Our target is a NuiA-like protein from Pontibacter, annotated as an inhibitor of sugar-non-specific nuclease.

Here is its sequence, which may cover just one domain: MDKALLQQELEKAAEGLLFMSETDAPLQFYYHETATAEPVDEELIATLAGKTAGKEVVTEDLTHFFRNMTNPHPDAGEEMLANAGKFQKLVATLQEHLTEVTVYKIQEQATKVLILGKTASGAIAGYETLVVET

And here is our starting binder, a nanobody of 119 residues: QVQLVESGGGLVQPGGSLRLSCAASGFTLLYANTYWVRQAPGKGPEWLSHMTAIFDITKYTDSVKGRFTISRDNAKNTLYLQMNSLKPDDTAVYYCVARTRWLGRKEYWGQGTQVTVSS

The predicted pose of the binder on its target:
């Protein structure tokens, strides 16, 4: 799947979804062409995110990270409950088009969240978003 | 009615461990930003650890990083602070704090629990 088709599929899956924190943030398409198909590591991701190399990066399994969005508690607000199915489809779409999808959290004053996997051609793709909590 | 109740404090020797609990009622902790804050005698409050709503992103101040672990049990609606390698400087009253977008961005504090680290 070429970049343009991948972008269309990922943006469609993220349509209308926000990471709801103090500042609601959309999931923006992320794509990085690589020269090799080498494994993605924390230092590369921090560099690609444009932040100081070696900054604290925490990784998390894709389905574990999204567990509270795909399977919200029954007491969740109406918007969270209504979006559960959309988040389930978003996770499925990532797994359909990408391999080794991992969540990278780069903690500064706000937390940059990169949800990234490998394309068939060895590029890095997925989403970038932000969680702001004070 | 919203309430946070801390427990698990006590007297412990240096190098020891304690687990603090914060039971919440009247709201769901999963949808709140939650914090542990301590205040030693004669000092201002120190915000030690933060767990974000929904996303479970954790942050720690440098003085406790690697020694303390914040966690949440959603089924029990309870926040925890696991404190390891305790030092005399950790002696303080420990407070659970919650801030929530879902309850009008209000800030709620527990009553505090005393932790004393002494030989």
């Amino acid at each position: 799947m070429d970049k343009a088709l991948l972008q269309q599929e990922l943006e469609k899956a993220a349509e209308g979804l926000l990471f709801m924190s103090e500042t609601d943030a959309p999931l923006q398409f992320y794509y990085h062409e690589t020269a090799t198909a080498e494994p993605v590591d924390e230092e590369l991701i921090a560099t690609l995110a444009g932040k100081t190399a070696g900054k604290e990066v925490v990784t998390e399994d894709l389905t574990h990270f999204f567990r509270n969005m795909t399977n919200p508690h029954p007491d969740a607000g109406e918007e969270m409950l209504a979006n559960a199915g959309k988040f389930q489809k978003l996770v499925a779409t990532l797994q359909e088009h990408l391999t080794e999808v991992t969540v990278y959290k780069i903690q500064e004053q706000a937390t940059k969240v990169l949800i990234l996997g490998k394309t068939a051609s060895g590029a890095i793709a997925g989403y970038e978003t932000l969680v702001v909590e004070t | 009615q919203v309430q946070l109740v801390e427990s698990g404090g006590g007297l412990v020797q240096p190098g020891g461990s304690l687990r603090l609990s914060c039971a919440a009622s009247g709201f769901t902790l999963l949808y709140a930003n939650t914090y542990w804050v301590r205040q030693a005698p004669g000092k201002g409050p120190e915000w030690l650890s933060h767990m974000t709503a929904i996303f479970d992103i954790t942050k720690y101040t440098d003085s406790v990083k690697g020694r303390f672990t914040i966690s949440r049990d959603n089924a029990k609606n309870t926040l925890y602070l696991q404190m390891n390698s305790l030092k005399p400087d950790d002696t303080a009253v420990y407070y659970c704090v919650a801030r929530t977008r879902w309850l009008g961005r209000k800030e709620y504090w527990g009553q505090g629990t005393q932790v004393t680290v002494s030989s």

The site on the target is built mostly from loops, with some helix and strand. It mixes hydrophobic residues, such as Phe19, Met69 and Val131, with charged ones, such as Glu22, Asp24, Arg67 and Glu133. Every structure and binding effect we discuss is computed, not measured.

Each variant makes one or more swaps in the template, meaning the best design so far. Our first template has no reliable pose on the target, so we cannot say what its residues touch.

## Variant 1: positions 30 and 102

We begin with the binder's leucine 30 to glutamine in CDR1, the first binding loop, and tryptophan 102 to methionine in CDR3. This binder should bind less avidly than the template. Both swaps give up hydrophobic surface, but without a dependable pose we cannot tie that to a contact.

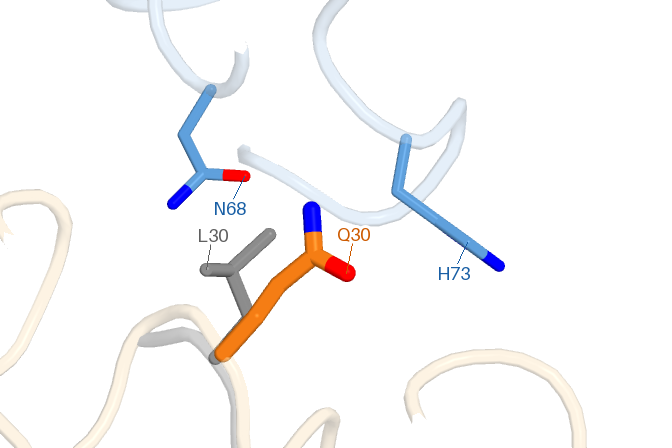
Leucine 30 to glutamine near target Asn68 and His73, with the old side chain gray, the new one orange and target residues blue. Here and below, any dashes link polar atoms that lie close in one sampled model; the text follows the consensus of the predictions, so the two can differ.

## Variant 2: positions 52 and 55

In CDR2, we try threonine 52 to isoleucine and phenylalanine 55 to serine. The variant's predicted affinity decreases. Its placement is uncertain too, so the cost could lie in the added bulk, the lost ring, or both.

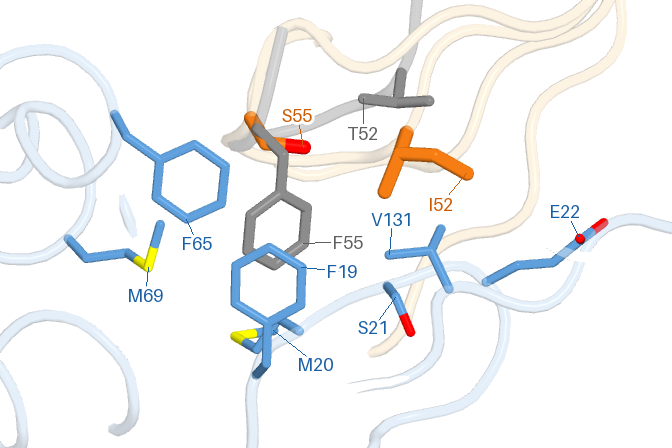
The swaps to Ile52 and Ser55, with target Phe19, Met20, Phe65 and Met69.

## Variant 3: position 31

Next comes tyrosine 31 to tryptophan, which enlarges an aromatic side chain in CDR1. After this swap, the computed affinity is lower. No trustworthy contacts emerge to tell us why.

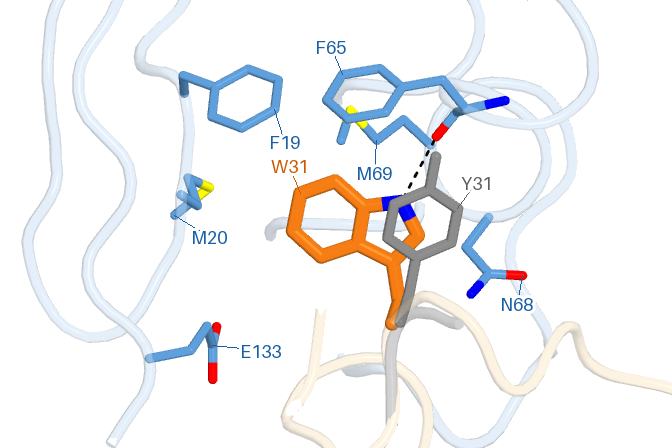
Tyrosine 31 to tryptophan near target Phe19, Phe65 and Met69, with the old binder laid onto the new pose.

## Variant 4: position 101

Now take arginine 101 to valine, in CDR3. Put simply, the swap is predicted to make this binder stick less tightly. The pose stays unresolved, but since this is a lone swap, we can suspect that arginine's charge or reach is useful.

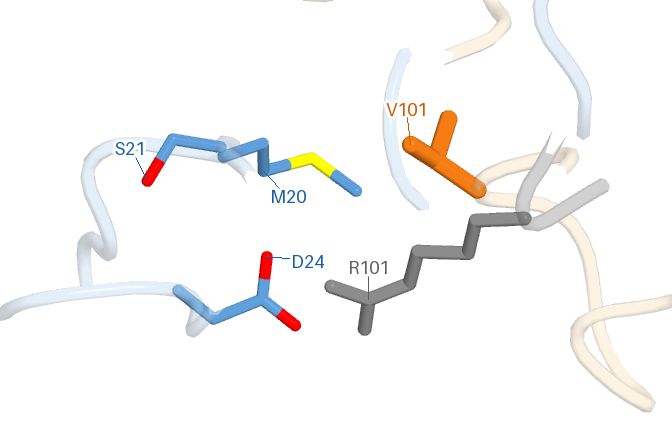
Arginine 101 to valine, beside target Met20, Ser21 and Asp24.

## Variant 5: positions 30, 99 and 101

Here the binder takes leucine 30 to serine, arginine 99 to isoleucine and arginine 101 to serine. Modelled binding after these swaps is weaker. Stripping positive charge from CDR3 may suit the site's acidic residues poorly, though we have no firm pose to check.

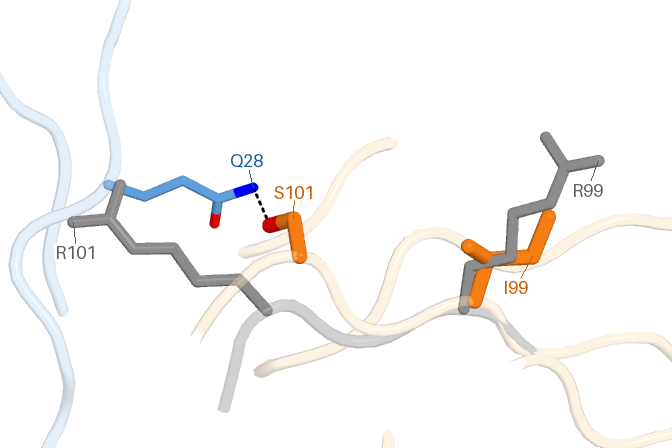
The swaps to Ile99 and Ser101, with target Gln28 and the old binder overlaid on the new pose.

## Variant 6: positions 33, 54 and 101

This time every binding loop changes: asparagine 33 to histidine, isoleucine 54 to leucine and arginine 101 to lysine. We expect this binder to hold the target less avidly than the template does. It finds no clear position, and we cannot single out a swap.

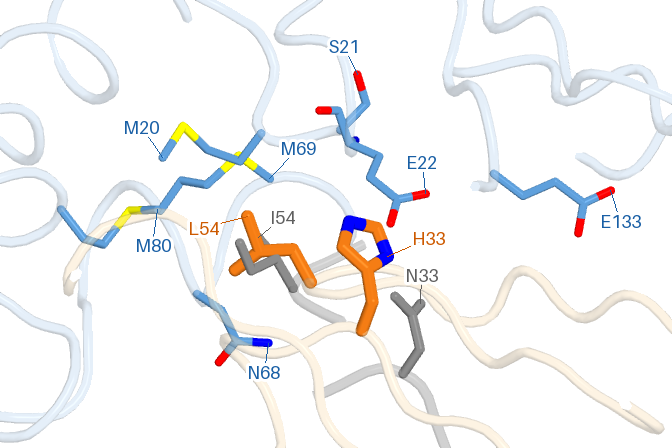
The swaps to His33 and Leu54, with target Glu22, Asn68, Met69 and Glu133.

## Variant 7: positions 28 and 31

Back in CDR1, threonine 28 to valine removes a hydroxyl, and tyrosine 31 to serine removes a ring. The variant's computed affinity falls. The modelled contacts are too uncertain to explain it.

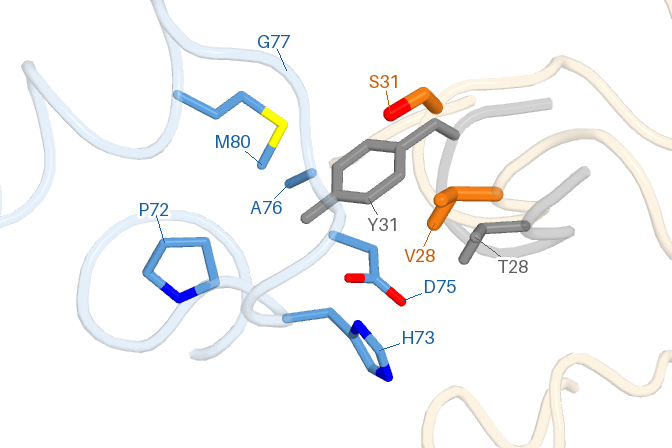
The swaps to Val28 and Ser31, near target His73, Asp75, Ala76 and Met80.

## Variant 8: position 33

What about asparagine 33 to arginine, which puts a long, positive side chain in CDR1? After the swap, predicted affinity is lower. The binder remains unplaced, but it seems that simply adding positive charge is not enough.

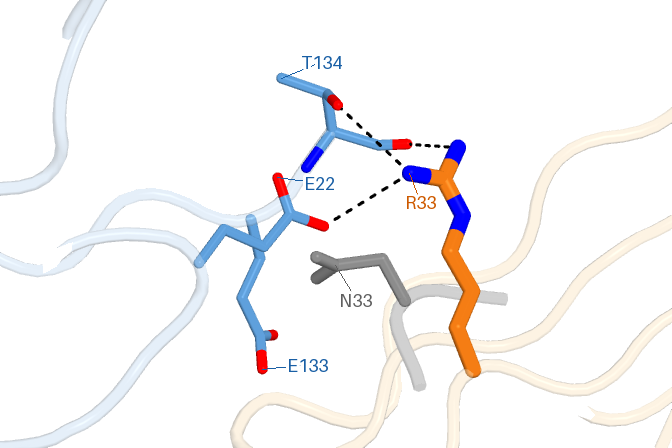
Asparagine 33 to arginine, with target Glu22, Glu133 and Thr134.

## Variant 9: positions 33, 101 and 102

We now combine the binder's asparagine 33 to histidine, arginine 101 to asparagine and tryptophan 102 to leucine. In short, this binder is expected to stick less tightly. CDR3 loses a charge and a large ring, though no settled pose shows whether either matters.

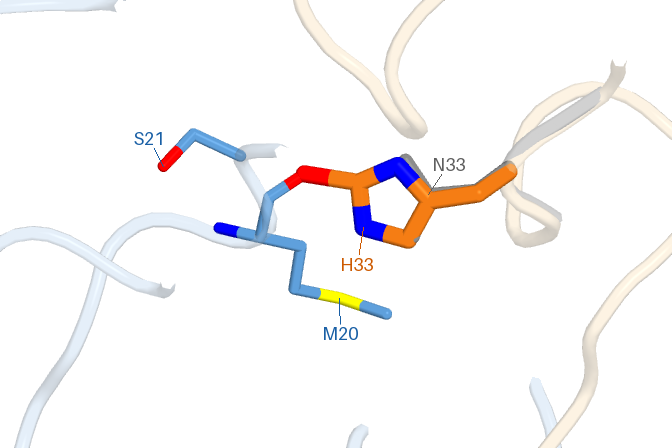
Asparagine 33 to histidine near target Met20 and Ser21, with the old binder superimposed on the new pose.

## Variant 10: position 99

Arginine 99 to glutamine makes a CDR3 side chain neutral while keeping it polar. Predicted binding afterward is about the same. That charge may matter little here, although the pose is still in doubt. The starting design remains our template.

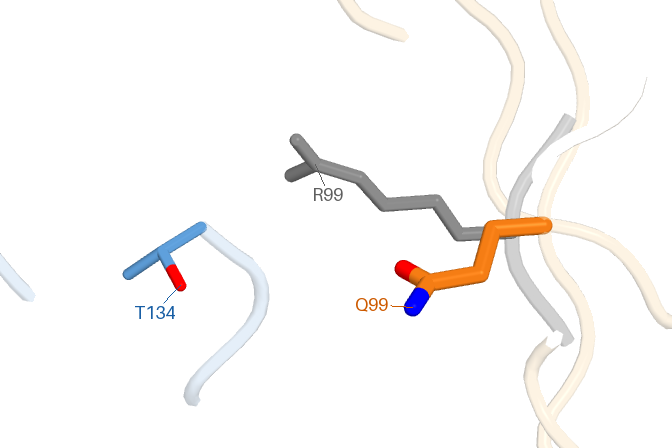
Arginine 99 to glutamine, with target Thr134.

## Variant 11: position 55

Phenylalanine 55 to tyrosine adds a hydroxyl to a CDR2 ring whose partners are unknown. This binder should bind more avidly than the template, and we carry the swap forward.

Now we have a pose to read. The binder's Tyr55 nestles against target Phe19, Met20, Phe65, Met69 and Val131, and hydrogen bonds to the backbone of Met20. The ring suits that hydrophobic patch, and the hydroxyl probably fixes it in place in a way phenylalanine cannot.

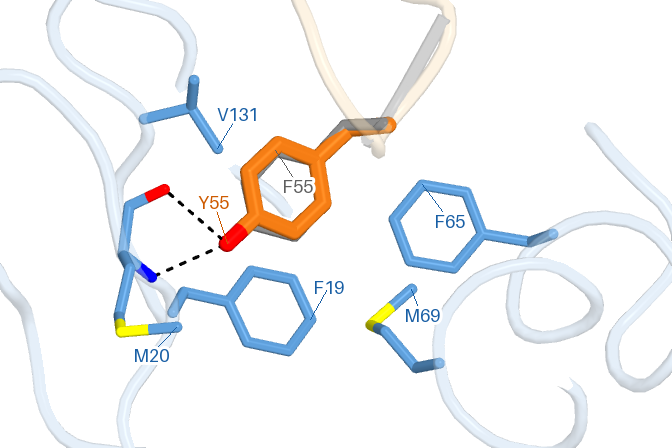
Phenylalanine 55 to tyrosine, among target Phe19, Met20, Phe65, Met69 and Val131.

## Variant 12: positions 35 and 101

Next are tyrosine 35 to arginine in CDR1 and arginine 101 to lysine in CDR3. In the template, Tyr35 hydrogen bonds to the backbone of target Thr134. Arg101 bonds to the backbone of target Ser21 and forms a salt bridge with target Asp24. The variant's predicted affinity increases, and it becomes the template.

Lys101 keeps the same partners, while Arg35 only grazes Thr134, so the local contacts do not explain the gain. It may come from elsewhere in the binder: Asn33 now hydrogen bonds to target Glu22, Ile57 rests against target Lys105, and Lys59 bonds to the backbone of target Glu108.

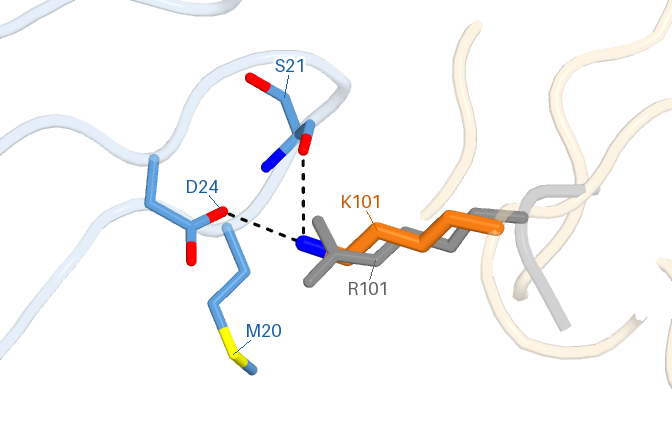
Arginine 101 to lysine, beside target Met20, Ser21 and Asp24.

## Variant 13: positions 30 and 57

Consider leucine 30 to glutamate in CDR1 with isoleucine 57 to histidine in CDR2. Leu30 leans on target Asn68, and Ile57 lies across the target's strand residues Lys105, Gln107, Thr111 and Val131. After these swaps, computed affinity is far lower.

The binder no longer has a reliable pose. Both swaps put polar groups where hydrocarbon touched the target, and the glutamate may also be repelled by the site's acidic residues. Either swap could be responsible, and we keep neither.

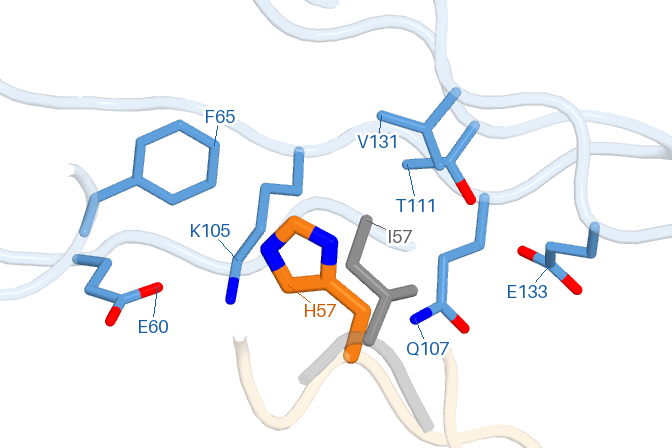
Isoleucine 57 to histidine near target Lys105, Gln107, Thr111 and Val131, with the variant laid onto the earlier pose.

## Variant 14: positions 33 and 57

Now the binder takes asparagine 33 to valine and isoleucine 57 to phenylalanine. Asn33 hydrogen bonds to target Glu22 and the backbone of target Glu133, while Ile57 sits on those same strands. Put simply, the pair is predicted to loosen the binder's grip, so the template stays.

Val33 touches Glu133, but its side chain cannot hydrogen bond. Phe57 reaches target Phe65 and Val113 and keeps the other strand contacts except Gln107. The lost polar bonds may outweigh the new packing, or the ring may fit less well.

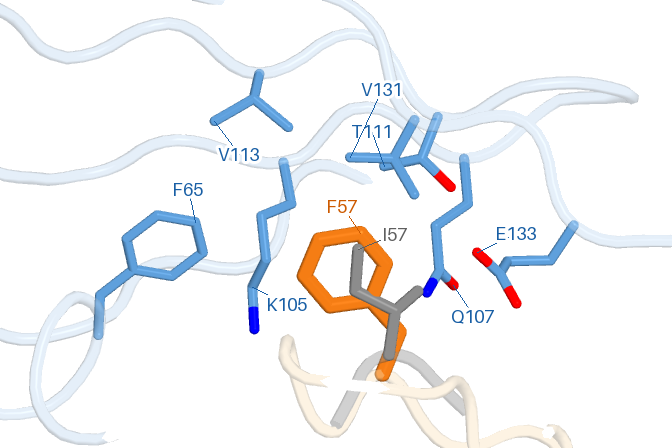
Isoleucine 57 to phenylalanine, among target Phe65, Lys105, Gln107, Thr111, Val113 and Val131.

## Variant 15: positions 31, 52 and 101

Here we have tyrosine 31 to arginine, threonine 52 to serine and lysine 101 back to arginine. The binder's Tyr31 touches target His73, Ala76 and Met80 and bonds to the His73 backbone. Thr52 rests on target Glu133, and Lys101 holds target Ser21 and Asp24. Predicted binding after these swaps is far stronger, and all three enter the template.

Arg31 still lies against Ala76 and Met80, but bonds to the backbone of Ala76. Ser52 and Arg101 keep their predecessors' partners. Elsewhere, the binder's Thr28 gains a hydrogen bond to the backbone of target Asp75, Asp56 gains one to target Asn68, and framework Asn74 meets target His73. The contacts gained elsewhere in variant 12 disappear.

Perhaps arginine's flexible stem and hydrogen-bonding tip let CDR1 settle better against this target loop, but no variant isolates that swap.

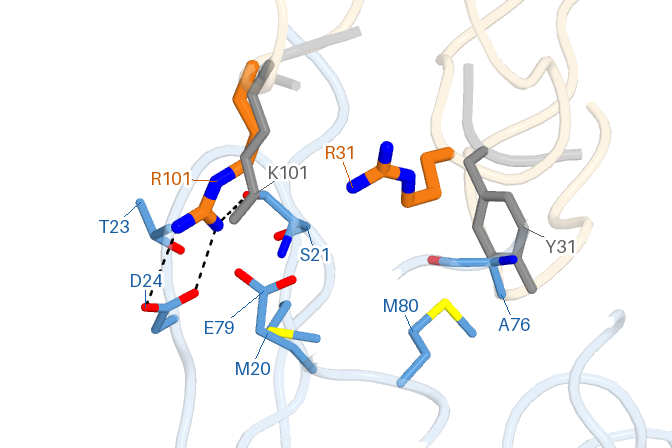
The swaps to Arg31 and Arg101, with target Ser21, Asp24, Ala76 and Met80.

## Variant 16: positions 58, 101 and 105

Take threonine 58 to phenylalanine in CDR2, with arginine 101 to isoleucine and arginine 105 to proline in CDR3. Thr58 bonds through its own backbone to target Gln107. The binder's Arg101 and Arg105 form salt bridges with target Asp24 and Glu22, respectively, and bond to that loop's backbone. This binder should bind far less avidly than the template.

Phe58 keeps the backbone bond, but neither Ile101 nor Pro105 holds a lasting contact. The pose shifts, and binder Thr28, Leu30 and Asn33 lose interactions too. Losing the salt bridges is a likely cause, and proline may also reshape CDR3.

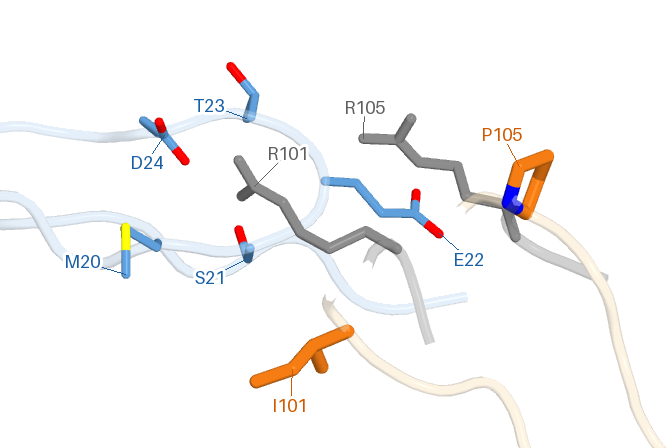
The swaps to Ile101 and Pro105, along the target loop from Met20 to Asp24.

## What this target wants

The best design overall is variant 15: QVQLVESGGGLVQPGGSLRLSCAASGFTLLRANTRWVRQAPGKGPEWLSHMSAIYDITKYTDSVKGRFTISRDNAKNTLYLQMNSLKPDDTAVYYCVARTRWLGRKEYWGQGTQVTVSS

It differs from the start by Arg31, Arg35, Ser52 and Tyr55. Its predicted binding is far stronger, and its interface is modelled with confidence.

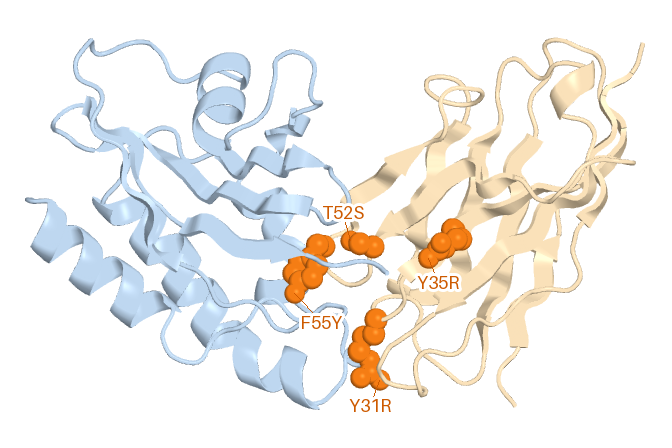
The whole final complex, with the target pale blue, the binder pale orange and side chains that differ from the start as orange spheres.

The predictions favor a tyrosine at binder position 55, offering a ring to the hydrophobic patch and a hydrogen bond to the backbone of target Met20. This is the only gain we can assign to a single swap. Around it, they favor keeping aliphatic Ile54 and Ile57, along with Leu30 in CDR1.

They also favor matched polar partners. Long, positive side chains at binder positions 101 and 105 meet target Asp24 and Glu22, with lysine and arginine making the same contacts at 101. The binder's Asp56 pairs with target Arg67, while its Asn33, His50, Ser52 and Lys59 gather around target Glu133. Binder Thr28 and Arg31 hold the target's backbone at Asp75 and Ala76.

The predictions argue against uncharged residues at binder position 101, against tryptophan at 31 and against replacing Asn33. Less certainly, because those swaps come in groups, they also discourage polar residues at 30, rings at 57, serine at 55 and proline at 105.